The binder covers a patch of the eukaryotic cyclin-dependent kinases regulatory subunit where strands bearing aromatic and nonpolar side chains meet loops dotted with acidic residues, next to a lysine on a helix. The binder is an antibody Fv, with residues numbered sequentially along each chain shown. All structures and outcomes described here are computed predictions, not laboratory measurements.

Target sequence: MSHKQIYYSDKYDDKEFEYRHVMLPKDIAKLVPKTHLMSESEWRNLGVQQSQGWVHYMIHEPEPHILLFRRPLPKKPKK

Starting design: VH: EVQLLESGGGLVQPGGSLRLSCAASGFSFDLYAMSWVRQAPGKGLEWVSAISGGDGKTYYADSVKGRFTISRDNSKNTLYLQMNSLRAEDTAVYYCAKAGLEDYYWGQGTLVTVSS VL: DIQMTQSPSSLSASVGDRVTITCRASQSIILLLNWYQQKPGKAPKLLIYAASKLQSGVPSRFSGSGSGTDFTLTISSLQPEDFATYYCQQLYSSYPLTFGQGTKVEIK

Folding the sequences together gives this model.
């Protein structure tokens, strides 16, 4: 039995950002907009649960139910 | 377990037609893009065609546009490639592939030979 | 279309050698790059996704690095079963999802 219907990938990063992708189950996938990037409230309304700062940065055209997220990597301690 | 099984390859004369099939199981077929990728003898991998998950938009390499038609039957979990006006340069092993960012899977391939 | 250029086209190496293969994209693909291994008569096998993430069951001697336009596959200590052809593929956003031309790794 699945503990979650939404799959959250491991994170991967470059020099500036960390990234992850989130795969929505079939019933939620129908609700994904195909024409615009989702705001935080929009993807939270779909049931995506992750910490703050994640941005839906690109639509994955082959499988729009796979959401592509990034956020800035932590920087040195603030002033 | 994802399984992809191609069929329908064979020997065909130039100008002929052939229809490839790919039976799929082990995943939500209608959500995922499906692709045909070919490999001519001794050559590299060449993307041929794809059909997106959900809305079923179709895409073709320039080398096959107007001659090949990709389609899917989501009720049968089956991907198709209708190949018309075949040419010698279409000779290749044709792979069915399931797209995905983490789990791109390939069938075993089916050989198409276009020869007089 | 995004072109993927692999280098070298082929190389000869001995068991135990460190092997490095590069792949360059004609425009940024961020981290959306896969590496495949293909042995003669077999379908390609996914080794690495998202430029650096090892697929389940792939030995840890394989590693990937890079982002943007320049990517590297490294085999830290070449084994007899690693003699094969390796392909990169970009999965950036929209079709076509193009492949590099391949790199053949042969026994010296």
């Amino acid at each position: 039995m699945s503990h979650k219907q939404i799959y959250y990938s491991d994170k991967y990063d470059d020099k500036e950002f960390e990234y992850r992708h989130v795969m929505l189950p079939k019933d939620i996938a129908k609700l994904v907009p195909k024409t615009h990037l989702m705001s935080e409230s929009e993807w939270r309304n779909l049931g995506v649960q992750q910490s703050q700062g994640w941005v839906h940065y690109m639509i994955h055209e082959p499988e729009p139910h796979i959401l592509l997220f990034r956020r800035p990597l932590p920087k040195k301690p603030k002033k | 377990e994802v399984q992809l099984l191609e069929s329908g390859g064979g020997l065909v004369q130039p100008g002929g037609s052939l229809r490839l099939s790919c039976a799929a199981s082990g995943f939500s077929f209608d959500l995922y893009a499906m692709s045909w990728v070919r490999q001519a003898p001794g050559k590299g991998l060449e993307w041929v065609s794809a059909i997106s998950g959900g809305d079923g938009k179709t895409y073709y390499a320039d080398s096959v546009k107007g001659r090949f038609t990709i389609s899917r039957d989501n009720s049968k979990n089956t991907l198709y490639l209708q190949m018309n006006s075949l040419r010698a340069e279409d000779t290749a092993v044709y792979y069915c592939a399931k797209a995905g960012l983490e789990d791109y899977y390939w069938g075993q391939g089916t050989l198409v030979t276009v020869s007089s | 279309d995004i072109q993927m250029t692999q280098s070298p086209s082929s190389l000869s190496a001995s068991v135990g050698d460190r092997v490095t293969i590069t792949c360059r994209a004609s425009q940024s693909i961020i981290l959306l790059l896969n590496w495949y291994q293909q042995k003669p008569g077999k379908a390609p096998k996914l080794l690495i996704y998202a430029a650096s993430k090892l697929q389940s069951g792939v030995p840890s001697r394989f590693s990937g690095s890079g982002s943007g336009t320049d990517f590297t596959l490294t085999i830290s200590s070449l084994q007899p079963e690693d003699f094969a052809t390796y392909y990169c593929q970009q999965l950036y956003s929209s079709y076509p999802l193009t492949f590099g031309q391949g790199t053949k790794v042969e026994i010296k």

At the start, heavy Ala33, Gly53 and Tyr59 and light Tyr92 to Tyr95 gather around the target loop running from Met58 to Glu63. Heavy Leu101 and Glu102 meet the strands near target His21, heavy Asp30 forms a salt bridge with target Lys26, and the first two light-chain loops cover target Tyr12 and Tyr19. Each trial makes one change to the reference, meaning the best design so far.

Trial 1 makes the heavy L101H change, and predicted affinity decreases sharply. In CDR-H3, the leucine rests against target His21, His60 and Ile66. The histidine cannot be placed reliably, so its contacts offer no explanation, though a polar ring may be a poor substitute for an aliphatic side chain here. The starting design remains the reference.

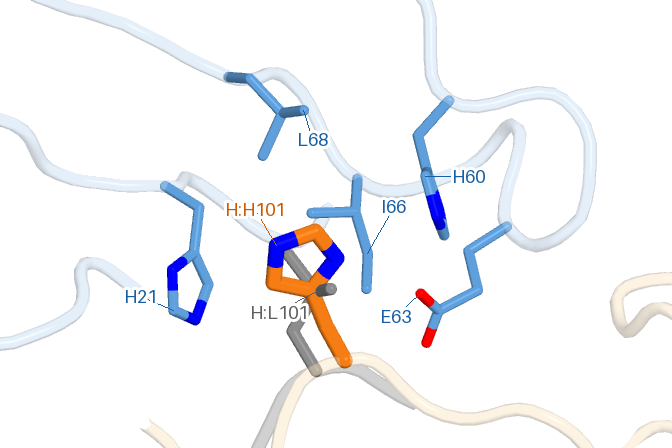
Heavy L101H is shown with the old side chain in gray, the new one in orange, and target His21, His60, Glu63, Ile66 and Leu68 in blue. Each close-up shows one of several predicted models, with close polar atoms joined by dashes; the description keeps to bonds found in a majority of the models.

With light A50L in trial 2, computed binding goes up. This CDR-L2 position lies against target Tyr12 both before and after, and the longer leucine probably covers more of the aromatic ring. Contacts also appear farther away, including a hydrogen bond from the heavy Leu31 backbone to target His65 and packing of heavy Ser52 against target Pro62. Light Leu50 joins the reference.

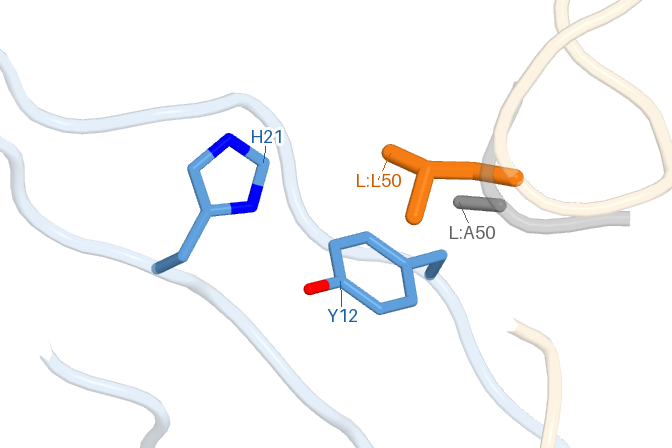
Light A50L is shown beside target Tyr12 and His21.

Trial 3 introduces heavy L31Y, and predicted affinity increases. The leucine in CDR-H1 touches target Lys26 and His65. Tyrosine leaves Lys26 but keeps the packing and backbone hydrogen bond with His65, spreads across target His3, Met23, Leu24 and Ile66, and hydrogen bonds to the Leu24 backbone. Neighboring heavy Tyr32 trades its packing against target Glu63 and His65 for a hydrogen bond to His3. A broad ring tipped with a hydroxyl seems well suited to a patch that offers both nonpolar side chains and accessible backbone. The change is carried forward.

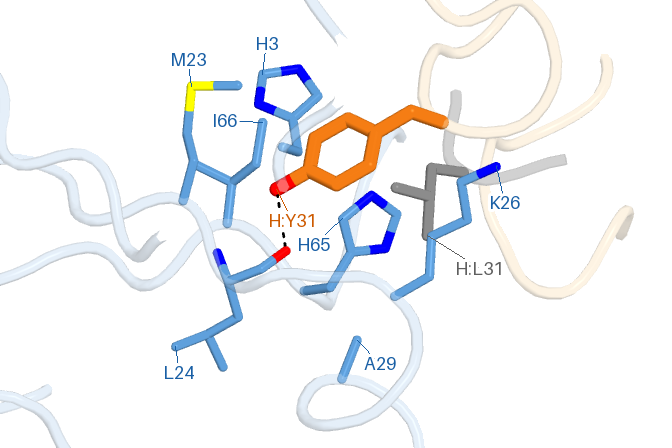
Heavy L31Y appears among target His3, Met23, Leu24, Lys26, His65 and Ile66.

Computed binding goes down in trial 4, with heavy Y31I. Isoleucine sits against target Lys26 and His65, much as leucine did, and lacks the tyrosine's wider packing and hydrogen bonds. The backbone hydrogen bond between heavy Gly53 and target Pro62 also disappears. Nonpolar character alone apparently cannot replace the ring's reach, and the reference keeps tyrosine.

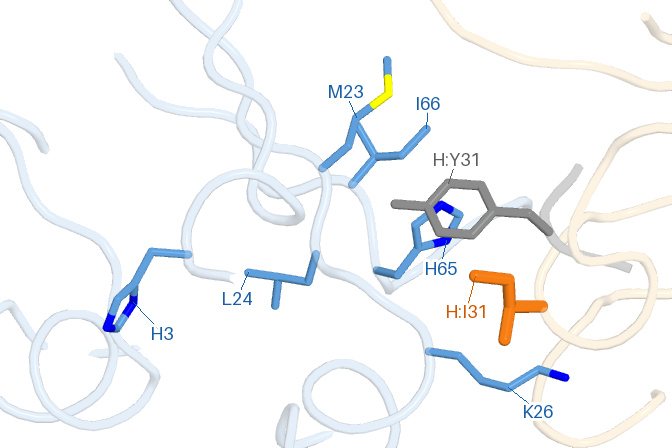
Heavy Y31I is drawn with target Met23, Leu24, Lys26, His65 and Ile66.

In trial 5, heavy Y31N brings a large decrease in predicted affinity. Asparagine only grazes target Ser2, Lys26 and His65, giving up the surface that tyrosine covers, and the heavy Ala33 backbone loses its hydrogen bond to target Glu63. Taken together, the variants at this position suggest that nonpolar coverage matters and that a small polar group cannot make up for its loss. Heavy Tyr31 stays.

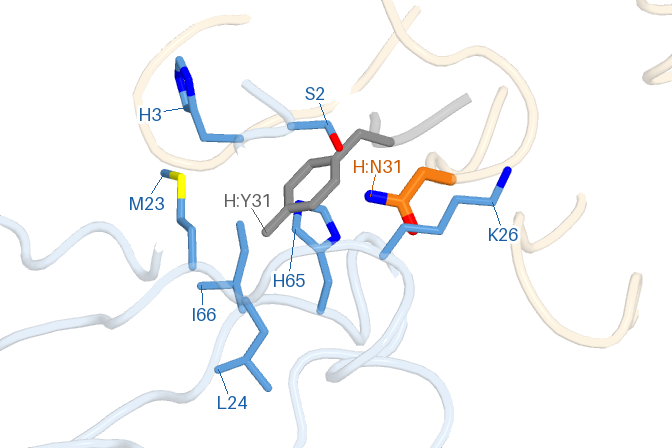
Heavy Y31N is shown near target Ser2, Met23, Leu24, Lys26 and His65.

Trial 6 makes the heavy A99G change, and computed binding goes up. Alanine and glycine alike make only glancing contact with target Glu63, but the next residue in CDR-H3, heavy Gly100, gains a backbone hydrogen bond to that glutamate. Glycine allows backbone angles that other residues disfavor, so it may let the loop settle into a bonding position. A change can thus act through a neighbor while adding no contact of its own. Heavy Gly99 becomes part of the reference.

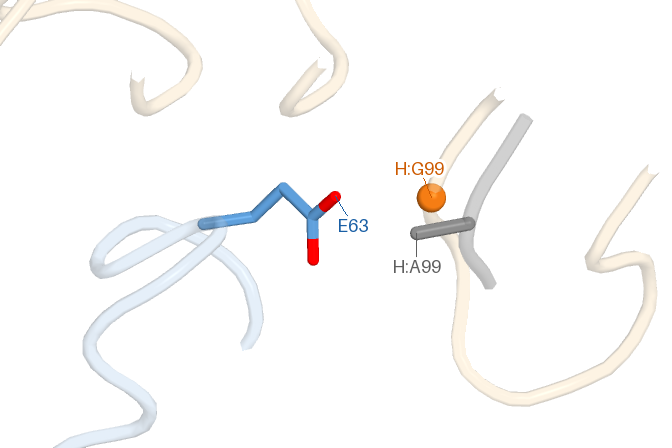
Heavy A99G is pictured next to target Glu63.

Trial 7 applies heavy L101H to this updated reference, and predicted affinity decreases steeply. Leucine here contacts target His21 and His60, whereas histidine keeps His21 and exchanges His60 for Ile66 and Leu68. CDR-H1 contacts shift too: heavy Ser28 loses a hydrogen bond to target Lys26, and heavy Tyr31 leaves target Met23. Burying a polar ring without a hydrogen-bond partner could cost more than its packing returns. The change is discarded.

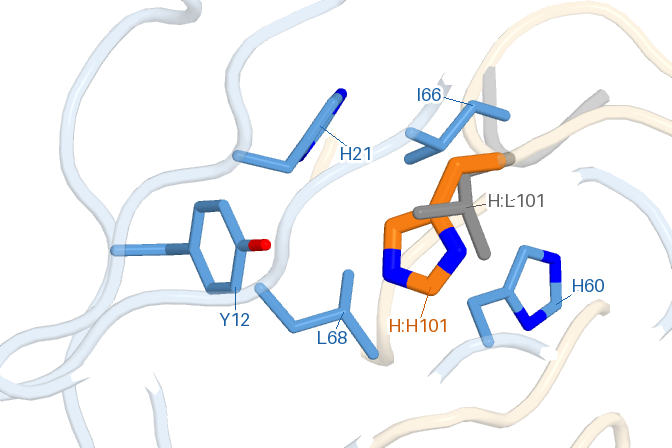
Heavy L101H appears with target Tyr12, His21, His60, Ile66 and Leu68.

Light L31R, in trial 8, leaves computed binding about the same. The CDR-L1 leucine lies against target Tyr12, Asp13 and Tyr19. Arginine retains Tyr12 and Asp13 but forms no salt bridge with the aspartate, and light Lys53 loses its hydrogen bond to the target Lys11 backbone. The arginine's long carbon stem may replace enough of the leucine's packing to break even. The reference is unchanged.

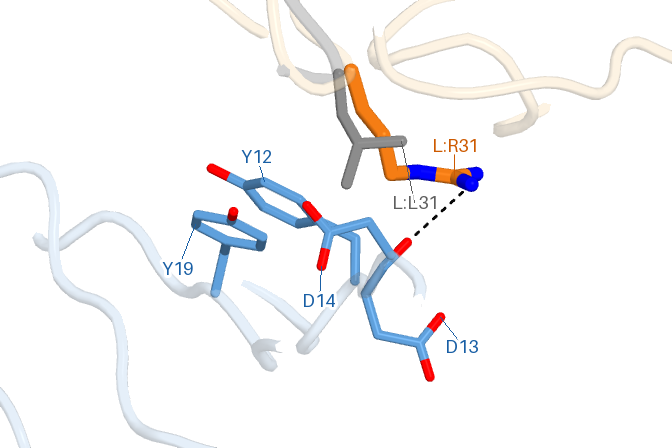
Light L31R is drawn alongside target Tyr12, Asp13, Asp14 and Tyr19.

Predicted affinity holds roughly steady with heavy L101I in trial 9. Isoleucine touches target His21 and His60 just as leucine does. Set beside the histidine results, this suggests that the site prefers an aliphatic side chain but tolerates different branching. Leucine stays in the reference.

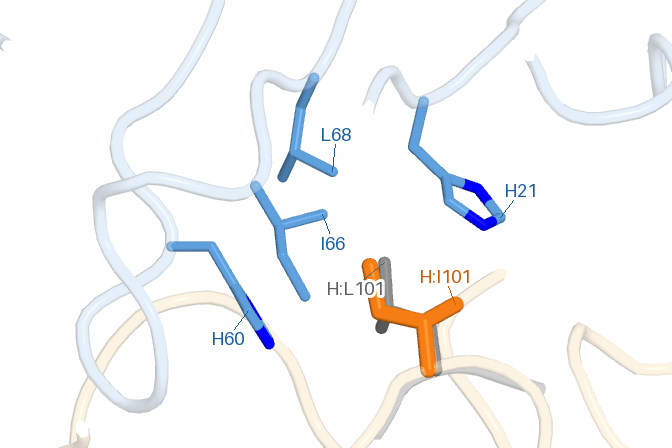
Heavy L101I is shown among target His21, His60, Ile66 and Leu68.

Trial 10 introduces light S94D, and computed binding goes down. The CDR-L3 serine only brushes target Glu61, while aspartate puts a negative charge close to that acidic side chain. Repulsion is a likely cause, although heavy Tyr31 also loses contact with target Met23 and Ile66. A new salt bridge from heavy Lys57 to target Glu61 apparently does not compensate, and serine is retained.

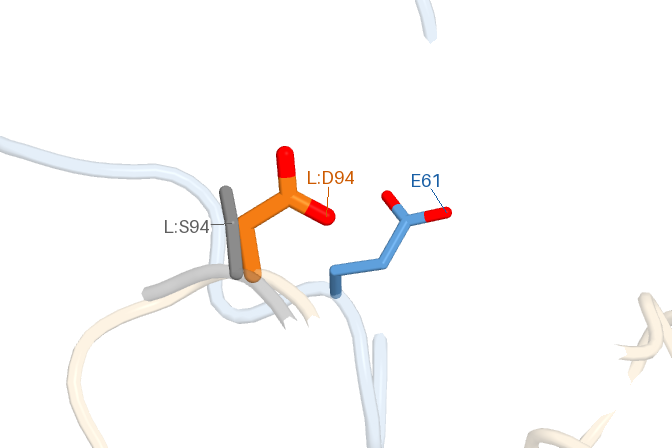
Light S94D is pictured beside target Glu61.

With heavy S28K in trial 11, predicted affinity decreases. The CDR-H1 serine hydrogen bonds to target Lys26, whereas the new lysine finds no lasting partner and may be repelled by the like charge. Heavy Tyr31 also shifts from target Met23 and Leu24 toward Pro25 and Lys26. The reference keeps heavy Ser28.

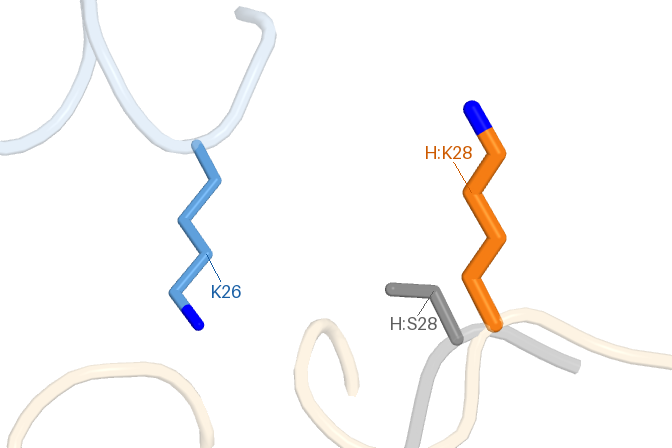
Heavy S28K appears with target Lys26.

Trial 12 makes the heavy Y59R change, and computed binding is essentially unchanged. The CDR-H2 tyrosine both leans on target Glu61 and hydrogen bonds to it. Arginine substitutes a salt bridge, while heavy Ser52 gains a hydrogen bond to that glutamate's backbone. Charged groups must shed water to pair, which may explain the even trade. The change is not carried forward.

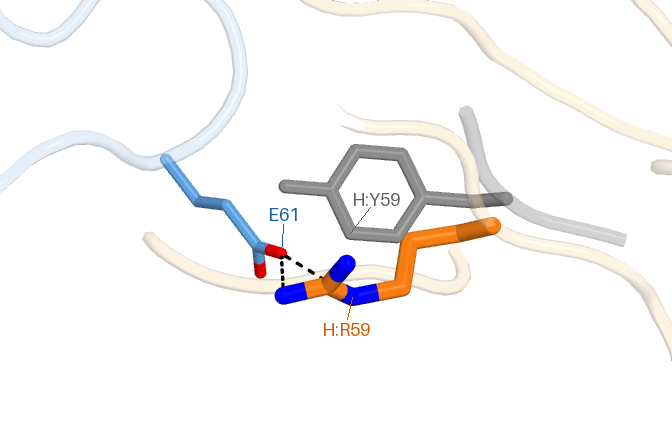
Heavy Y59R is drawn next to target Glu61.

In trial 13, light I30L makes little difference to predicted affinity. Isoleucine in CDR-L1 contacts target Tyr19 and Tyr57, and leucine keeps only Tyr57. The similar side chains seem interchangeable here, suggesting that this position's contact with Tyr19 contributes little. Isoleucine remains in the reference.

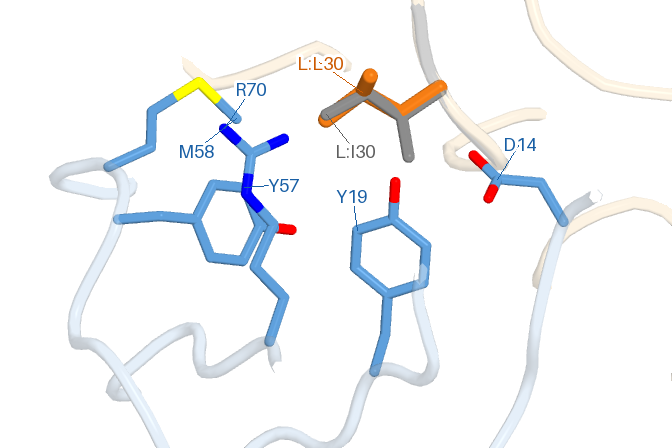
Light I30L is shown near target Asp14, Tyr19, Tyr57, Met58 and Arg70.

Computed binding goes down when trial 14 introduces heavy A33M. The CDR-H1 alanine fits against target Pro62 and hydrogen bonds through its backbone to Glu63. Methionine preserves these contacts and adds packing against Glu63, but heavy Tyr31 loses target Met23 and its bond to the Leu24 backbone, and heavy Ser28 loses its bond to target Lys26. The extra bulk probably displaces the rest of the loop, so the local gain comes at a larger cost. Alanine is kept.

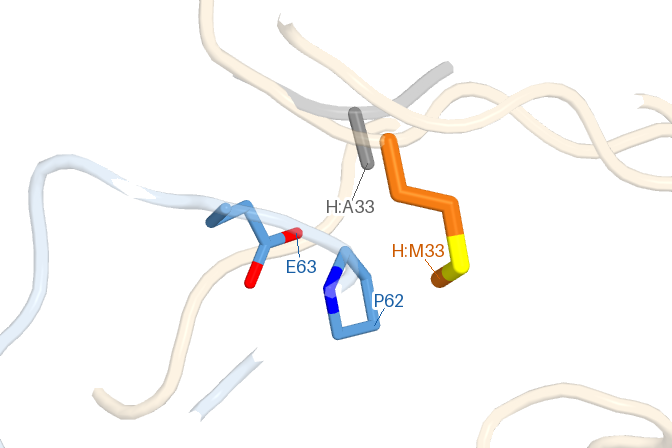
Heavy A33M is pictured with target Pro62 and Glu63.

Heavy Y32R, in trial 15, leaves predicted affinity about level. The CDR-H1 tyrosine touches target Met23, and arginine keeps that contact while adding packing and a salt bridge with target Glu63. Meanwhile, heavy Tyr31 moves off target Leu24 and Ile66 toward Pro25 and Lys26. The gains and losses may cancel, and the reference stands.

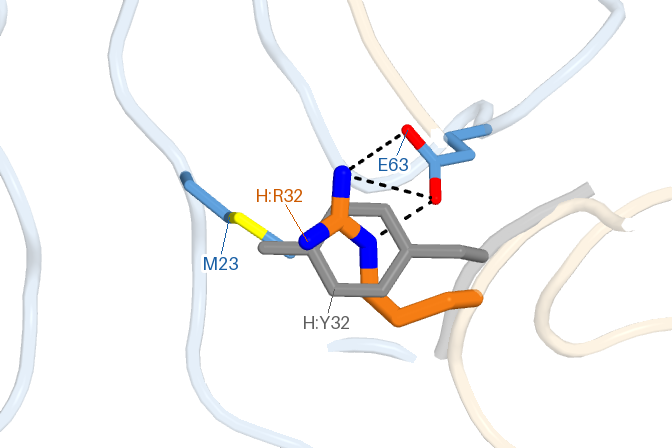
Heavy Y32R is drawn beside target Met23 and Glu63.

The best design overall is the reference set in trial 6, which combines light A50L, heavy L31Y and heavy A99G. Its computed binding is far stronger than that of the starting design, and its interface is predicted with confidence.

Final design: VH: EVQLLESGGGLVQPGGSLRLSCAASGFSFDYYAMSWVRQAPGKGLEWVSAISGGDGKTYYADSVKGRFTISRDNSKNTLYLQMNSLRAEDTAVYYCAKGGLEDYYWGQGTLVTVSS VL: DIQMTQSPSSLSASVGDRVTITCRASQSIILLLNWYQQKPGKAPKLLIYLASKLQSGVPSRFSGSGSGTDFTLTISSLQPEDFATYYCQQLYSSYPLTFGQGTKVEIK

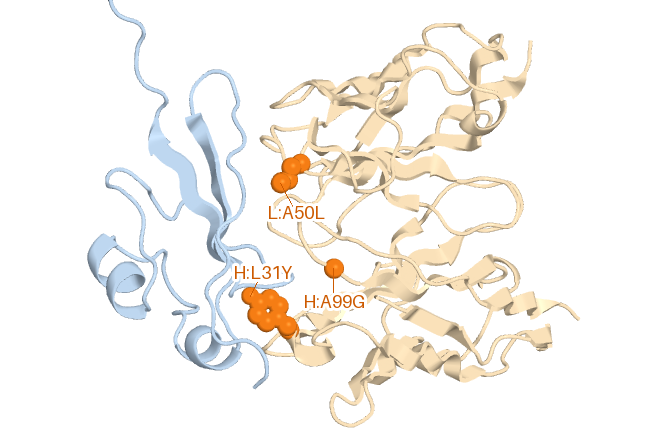
The whole final complex is shown with the target in pale blue, the binder in pale orange, and the side chains that differ from the start as orange spheres.

Against this target, the predictions favor a tyrosine at heavy 31 that spans target Met23, Leu24, His65 and Ile66 and bonds to the Leu24 backbone. They favor an aliphatic leucine or isoleucine at heavy 101 against target His21 and His60, and leucine over alanine at light 50 against target Tyr12. Small residues are preferred near target Pro62 and Glu63, with alanine at heavy 33 and glycine at heavy 99, while serine at heavy 28 suits target Lys26. Other modelled contacts persist but go untested, including heavy Asp30 with target Lys26, heavy Glu102 with target Tyr7 and His21, and light Tyr92, Ser93 and Tyr95 along the target loop from Met58 to Pro62.

The predictions disfavor histidine at heavy 101, isoleucine and especially asparagine at heavy 31, and methionine's bulk at heavy 33. They also disfavor like charges near target Glu61 or Lys26, yet arginine placed near the target's acidic residues brings no clear gain. What they reward is well-fitted nonpolar packing, supported by hydrogen bonds involving the backbone.